Side-chain edits in a minibinder against a bacterial sulfurtransferase

A phenylalanine on one helix of the target, a bacterial sulfurtransferase, marked the site, with basic side chains and glycine-rich loops around it. The starting design, an 80-residue minibinder, met this surface with its first and third helices. Every structure and binding outcome here was computed, with no experimental measurement behind it.

Target sequence: MSYVINGVEKEADDYGYLLEPDYSEEAVQAIAAADNIQLTDDHMKVINFLREKFKEDGHTPNLRNLIKGLQDEGDMPHADSALLFELFPDGGAAKQGCRVAGLPQPKGKGGY

Starting binder sequence: HILTEEEKKEIEKAKLMQRVITEIEEIRDIINGVIERGEKNGATTPEEKVKYFEKDDLERIEFYLDEIEKAIAEIEELSQ

Backbone model:
């Protein structure tokens, strides 16, 4: 599948994750619209945190470590499981958040 | 349109159930990762594969189980 981002067609896998990272704001807007997400400041904090982690490490955290990272480094001291699922209800922030952030499909610390 | 109290409860239960399902999938991913690490290192039996659990795997499983239990308790409360 694909998205049109800033006038350019970008390839995504069957689950909607871009094959290559796109750090543009236009990617976030296009994918959030496709996922029916109304972006808020809290959404953007999660998205930006995930983008920075991918830039640093080449991968993103699992849900538990995402919660801890947002509390410690991501300007979301109130982050918990309930908030992150409210923000990203289709698979949670660790999965849907990465899709909306324009990142490739996350691989969990435990495999696949 | 204005939601009834019963409609609000059903929506909340559905959101909680989606959270439970996702957290169960997280646990499955941890277990599959342990199996994959074992196989990449030549493990062929469960006894050999169990040695590829890491402390972080166990801490993550425990975290998700606690979250699942909390969500189920909330579903039960809404179903009184």
């Amino acid at each position: 599948m694909s998205y049109v981002i800033n006038g350019v067609e970008k390839e995504a896998d069957d689950y909607g994750y871009l094959l290559e990272p796109d750090y543009s704001e236009e990617a976030v807007q296009a994918i959030a619209a496709a996922d029916n997400i109304q972006l808020t400041d809290d959404h953007m904090k999660v998205i930006n945190f995930l983008r920075e982690k991918f830039k640093e490490d080449g991968h993103t955290p699992n849900l538990r470590n995402l919660i801890k990272g947002l509390q410690d480094e991501g300007d979301m001291p109130h982050a918990d499981s309930a908030l992150l699922f409210e923000l990203f209800p289709d698979g949670g922030a660790a999965k849907q958040g990465c899709r909306v952030a324009g990142l490739p499909q996350p691989k969990g610390k435990g495999g696949y | 349109h204005i939601l009834t109290e019963e409609e609000k409860k059903e929506i909340e239960k559905a959101k909680l159930m989606q959270r439970v399902i996702t957290e169960i999938e997280e646990i499955r991913d941890i277990i599959n990762g342990v199996i994959e690490r074992g196989e990449k290192n030549g493990a062929t039996t469960p006894e050999e594969k169990v040695k590829y659990f890491e402390k972080d795997d166990l801490e993550r499983i425990e975290f998700y189980l606690d979250e699942i239990e909390k969500a189920i308790a909330e579903i039960e409360e809404l179903s009184q």

Each step edited the running best, initially the starting design, and was compared with it. Edited residues were always the binder's.

Step 1. Asp29His and Glu59Asp changed acids that formed salt bridges with the target, Asp29 on helix 1 with Lys95 and Glu59 on helix 3 with Arg64. For this variant, binding was expected to be weaker than the running best's. No reliable bound structure emerged. Histidine lacks the negative charge and aspartate has less reach than glutamate, so either bridge may have suffered.

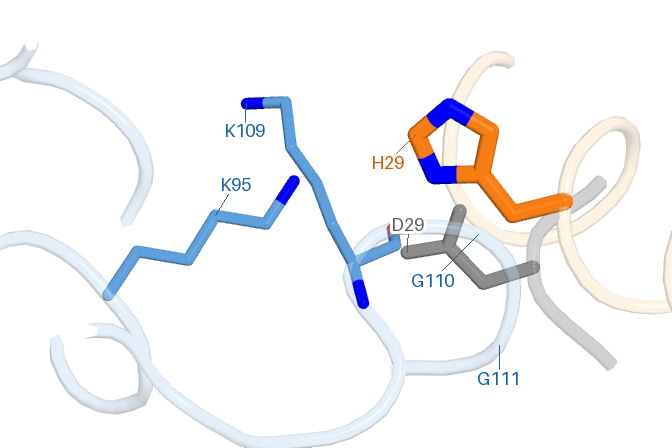
Asp29His near target Lys95, Lys109, Gly110 and Gly111, with the old side chain gray, the new one orange and target residues blue. Only one of the repeated predictions is pictured each time, with dashes for its possible hydrogen bonds; only those that persist from model to model count as bonds in the text.

Step 2. Asn32Asp changed a helix 1 residue with no lasting target contact, and Tyr64Asn replaced a helix 3 ring that lay against target Leu63 and hydrogen-bonded to the backbone of target Arg64. Put simply, the pair was predicted to make the binder stick less tightly. The variant's placement was uncertain. Losing the tyrosine's contacts was a plausible cause, though this step did not separate the edits.

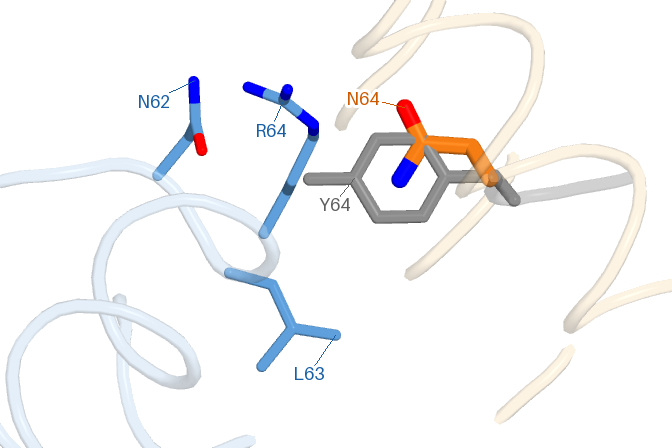
Tyr64Asn beside target Asn62, Leu63 and Arg64.

Step 3. Gly33Leu added bulk where helix 1 grazed target Gly110 and Gly111, and Glu59Tyr replaced an acid paired with target Arg64. Grafting both onto the running best loosened its modelled grip. The new contacts could not be established, but leucine may have crowded the target loop, and tyrosine could not supply the lost charge.

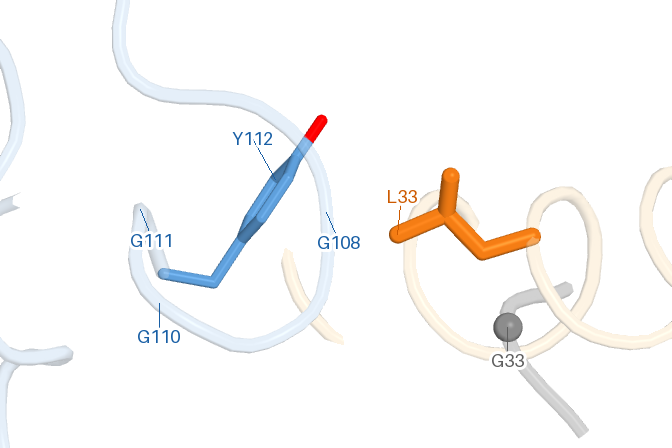
Gly33Leu near target Gly108, Gly110, Gly111 and Tyr112.

Step 4. Asn32Tyr came with Glu67Lys. Asn32 had no steady partner, while Glu67, on helix 3, rested against target Ser81. The variant lost predicted affinity and gave no dependable pose. Turning an acid into a base may have been unfavorable against a site bearing several positive charges, although the added ring could also have contributed.

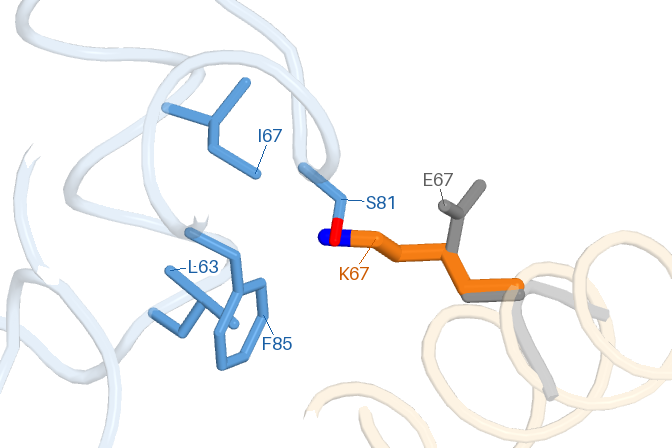
Glu67Lys, overlaid on the earlier design's pose, with target Leu63, Ile67, Ser81 and Phe85.

Step 5. Ile30Val trimmed a helix 1 residue that brushed target Gly110, and Asp56Arg reversed the charge of a helix 3 residue salt-bridged to target Arg64. The expectation for this variant was weaker binding than the running best's. Its bound arrangement remained unresolved. An arginine facing another arginine would plausibly have turned attraction into repulsion.

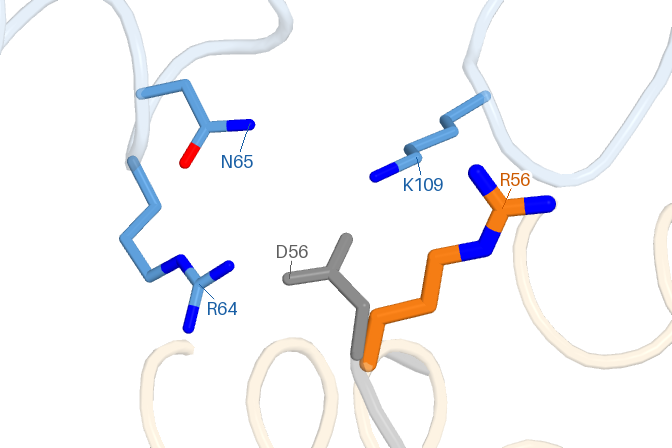
Asp56Arg, overlaid on the earlier design's pose, with target Arg64, Asn65 and Lys109.

Step 6. Ile30Asn put a polar group at the light contact with target Gly110, while Asp56Arg again replaced the acid facing target Arg64. In short, the binder was predicted to hold less tightly, once more without a trustworthy pose. The same result with valine or asparagine at position 30 cast suspicion on the shared charge reversal, though Asp56Arg was never tried alone.

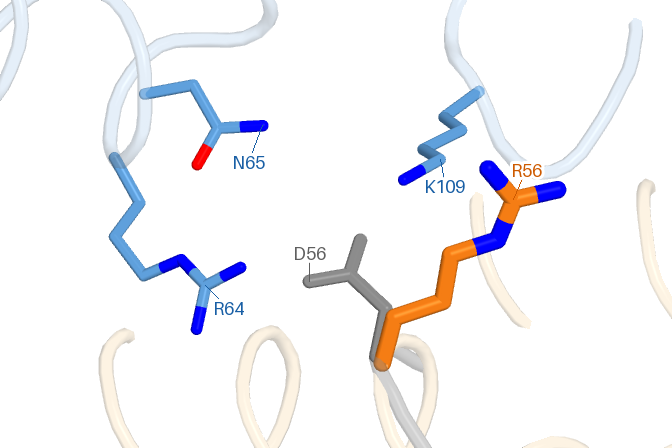
Asp56Arg in this variant, set on the earlier design's pose near target Arg64, Asn65 and Lys109.

Step 7. Tyr64Asn was made alone, removing the ring that met target Leu63 and bonded to the backbone of target Arg64. Grafting it onto the running best loosened the predicted grip, and the binder could not be placed with confidence. This edit was therefore enough to account for the direction of step 2. In the starting arrangement, asparagine was probably too short to stand in for tyrosine.

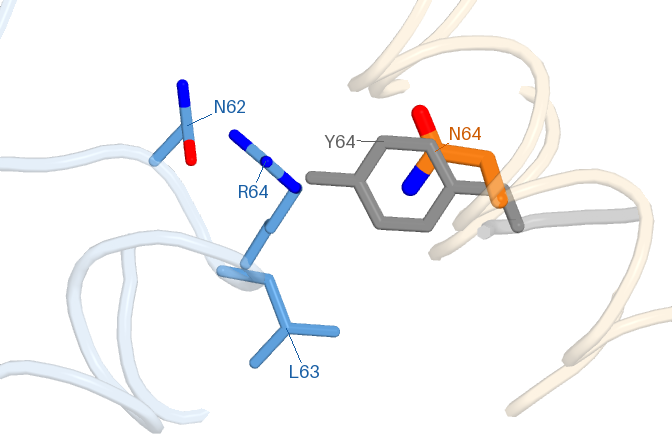
Tyr64Asn with target Asn62, Leu63 and Arg64.

Step 8. Glu26Tyr replaced a helix 1 acid that only skimmed target Lys95. The variant gained a great deal of predicted affinity and became the running best. The new ring nestled among target Leu63, Phe85, Lys95 and Tyr112, and the tyrosine hydrogen-bonded to the backbone of target Gly91. It likely suited this spot by burying nonpolar surface while offering a hydroxyl to the loop.

The binder also shifted. Its Lys15 reached target Glu86 and its Gln18 reached target Pro89, while its Glu23, Arg60 and Phe63 lost their links to target Ser81, Asn62 and Ile67, respectively.

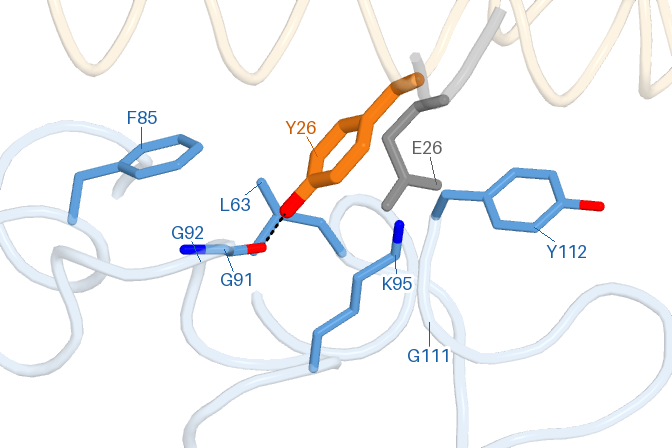
Glu26Tyr among target Leu63, Phe85, Gly91, Lys95 and Tyr112.

Step 9. Phe63His changed a helix 3 ring that leaned on target Arg64. For this variant, binding was expected to be far weaker than the running best's. No convincing complex was obtained. The smaller, more polar histidine presumably made a poorer cover for the arginine's long side chain, suggesting that an aromatic ring alone was not enough.

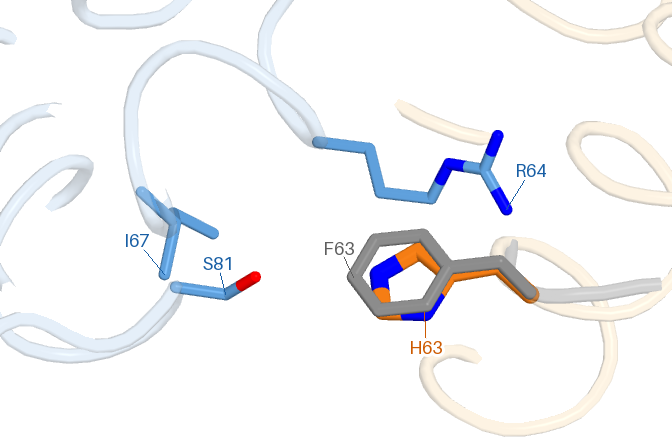
Phe63His, overlaid on the earlier design's pose, with target Arg64, Ile67 and Ser81.

Step 10. Gln18Lys and Glu23Leu both fell on helix 1. Gln18 had touched target Pro89 and bonded to its backbone, and Glu23 had lain against target Phe85. Put simply, the pair made the binder stick more tightly in the predictions, and both edits were carried forward. Lys18 formed a salt bridge with target Asp90, and Leu23 gave target Phe85 a nonpolar neighbor in place of an acid. Either could have supplied the gain. Elsewhere, binder Arg60 settled against target Asn62 and Arg64, binder Phe63 regained target Ile67, and binder Lys15 left target Glu86.

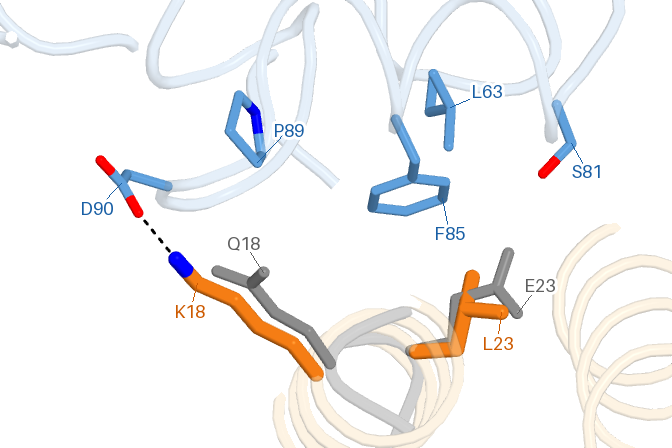
Gln18Lys and Glu23Leu with target Leu63, Ser81, Phe85, Pro89 and Asp90.

Step 11. Leu23Ala shortened the side chain against target Phe85, and Glu67Arg replaced an acid that by then hydrogen-bonded to target Ser81. Adding these edits to the running best greatly loosened its computed grip and left its placement in doubt. Alanine probably covered less of the phenylalanine, and a base at position 67 echoed step 4, but neither edit was isolated.

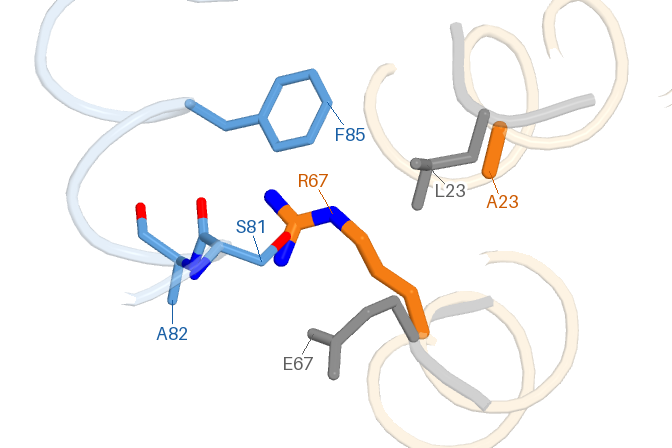
Glu67Arg and Leu23Ala, overlaid on the earlier design's pose, with target Ser81, Ala82 and Phe85.

Step 12. Tyr26Asp replaced the ring set among target Leu63, Phe85, Lys95 and Tyr112. Arg60Asn shortened a helix 3 residue that contacted target Asn62 and Arg64 and bonded to the backbone of target Tyr112. The variant suffered a large loss of predicted affinity. Asp26 made only a salt bridge with target Lys95, while Asn60 touched and hydrogen-bonded to target Arg64. Binder Lys18, Ile30 and Tyr64 also lost contacts. The new charge pair was probably a poor exchange for the ring and its bond to target Gly91, although Arg60Asn may have shared the cost.

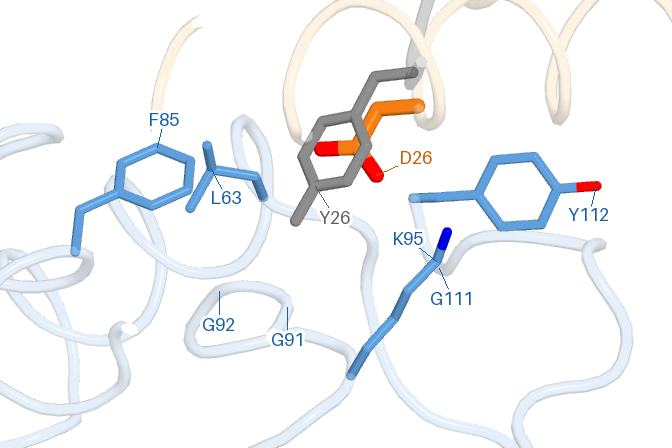
Tyr26Asp among target Leu63, Phe85, Gly91, Lys95 and Tyr112.

Step 13. Arg60Ser and Tyr64Asp shrank two large helix 3 residues. Arg60 had contacted target Asn62, Arg64 and Tyr112, while Tyr64 had met target Leu63, Arg64 and Tyr112. For this variant, binding was expected to be stronger than the running best's, and both edits were kept. Ser60 hydrogen-bonded to target Asn62 and stayed against target Arg64, whereas Asp64 scarcely reached target Leu63.

The pose moved, taking binder Tyr26, Asp29 and Ile30 off target Tyr112. Binder Tyr26 now touched target Ala94 and bonded to its backbone, and binder Lys18 bonded to the backbone of target Pro89. Smaller side chains may have let the binder reseat, and the more negative charge may have suited target Arg64. The contrast with step 7 could have reflected the different replacement, the accompanying serine or the edits already adopted.

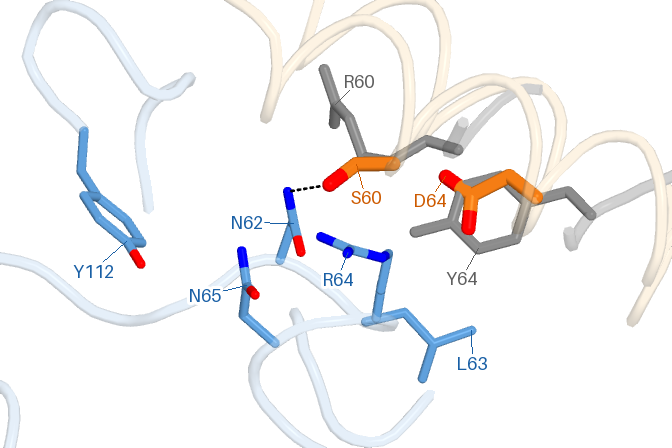
Arg60Ser and Tyr64Asp with target Asn62, Leu63, Arg64, Asn65 and Tyr112.

Step 14. Lys18Arg and Glu25Asp each preserved a charge on helix 1. Lys18 had engaged target Asp90 and the Pro89 backbone, while Glu25 by then only grazed target Lys95. In short, the binder was predicted to stick about as before, and the running best stood. Arg18 kept the salt bridge without the backbone bond, Asp25 remained peripheral, and binder Arg19 lost target Ala82. Charge seemed to matter more than exact shape at position 18.

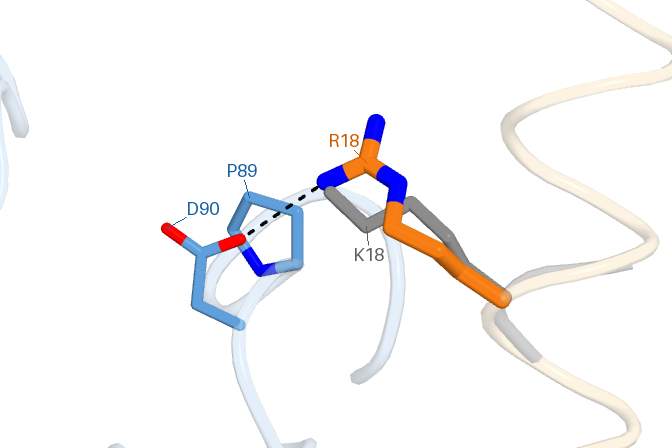
Lys18Arg beside target Pro89 and Asp90.

Step 15. Tyr26Met replaced the residue that lay among target Leu63, Phe85, Ala94 and Lys95 and bonded to the backbones of target Gly91 and Ala94. Glu36Ser changed a helix 1 residue in faint contact with target Gly111. Grafting the pair onto the running best loosened its modelled grip. Met26 retained only target Leu63 and Phe85, and Ser36 brushed target Tyr112. Binder Lys18 lost its bond to target Pro89, and binder Arg19 left target Ala82. Methionine apparently supplied some nonpolar contact but could not tie down the loop, though Glu36Ser may also have counted.

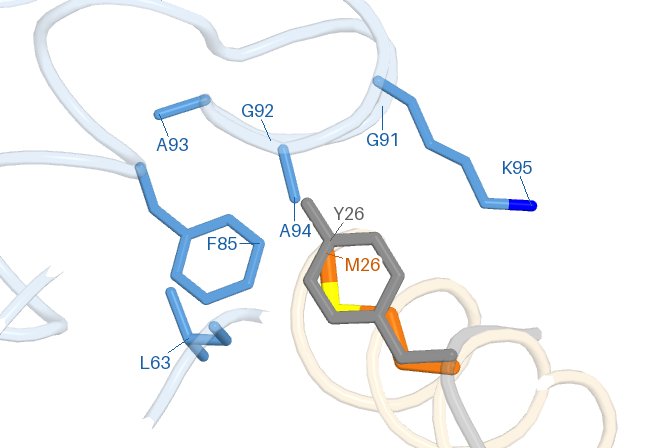
Tyr26Met among target Leu63, Phe85, Gly91, Ala94 and Lys95.

Step 16. Tyr26Ser, made alone, kept a hydroxyl but removed the ring that spanned from target Leu63 and Phe85 to the Gly91 loop. The variant lost predicted affinity. Ser26 found no steady partner, and binder Lys18 and Arg19 lost the same contacts as in step 15. The hydroxyl was evidently useful when a ring filled the space and carried it to the target backbone.

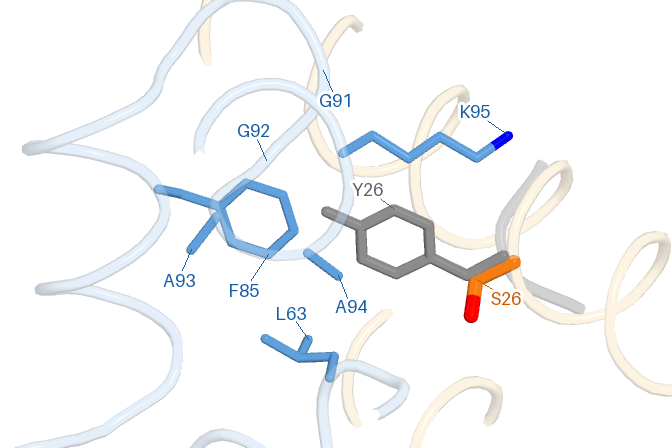
Tyr26Ser among target Leu63, Phe85, Gly91, Ala94 and Lys95.

Step 17. Thr22Ser removed a methyl group from a helix 1 residue touching target Phe85 and Gly91. For this variant, binding was expected to be on par with the running best's, and the edit was not adopted. Ser22 kept only the Phe85 contact, and binder Tyr26 lost its bond to the backbone of target Ala94. The lost contacts apparently contributed little.

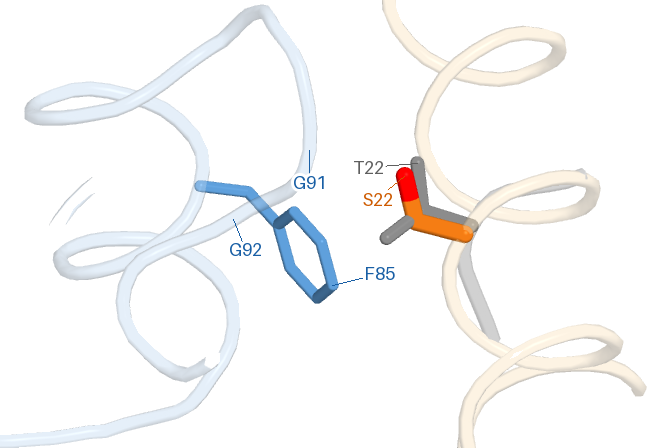
Thr22Ser beside target Phe85, Gly91 and Gly92.

The best design overall was the one from step 13, carrying Gln18Lys, Glu23Leu, Glu26Tyr, Arg60Ser and Tyr64Asp. Its predicted binding was far stronger than the starting design's, and its interface was modelled with confidence.

Final binder sequence: HILTEEEKKEIEKAKLMKRVITLIEYIRDIINGVIERGEKNGATTPEEKVKYFEKDDLESIEFDLDEIEKAIAEIEELSQ

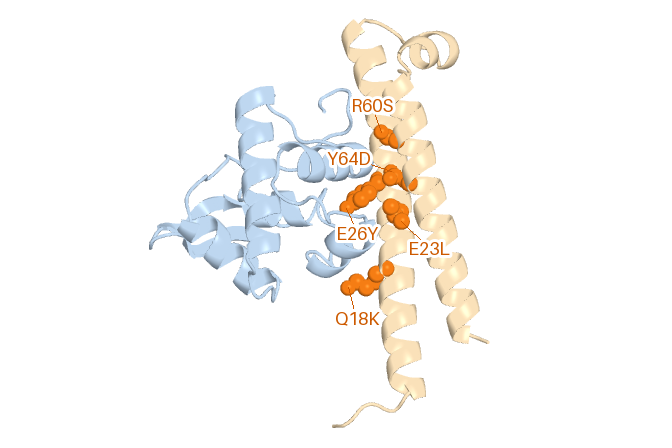
The whole final complex, with the target pale blue, the binder pale orange and the side chains that differ from the start as orange spheres.

On binder helix 1, the predictions most clearly favored tyrosine at position 26, with its ring against target Leu63 and Phe85 and its hydroxyl within reach of the loop backbone. Designs with glutamate, aspartate, methionine or serine there all fared worse. Around it, they favored leucine at 23 and threonine or serine at 22 against target Phe85, lysine or arginine at 18 for target Asp90, and an acid at 29 for target Lys95.

On binder helix 3, they favored acids at 56 and 59 and phenylalanine at 63 around target Arg64, with glutamate at 67 for target Ser81. Serine at 60 and aspartate at 64 were favored as a pair. Binder Arg37 and Glu54 also met target Lys109, but were never varied. The clearest things to avoid were losing Tyr26, histidine at 63 and, in the starting design, asparagine at 64. On the less certain evidence of paired edits, the predictions also disfavored positive charge at 56 or 67, alanine at 23 and bulk at 33.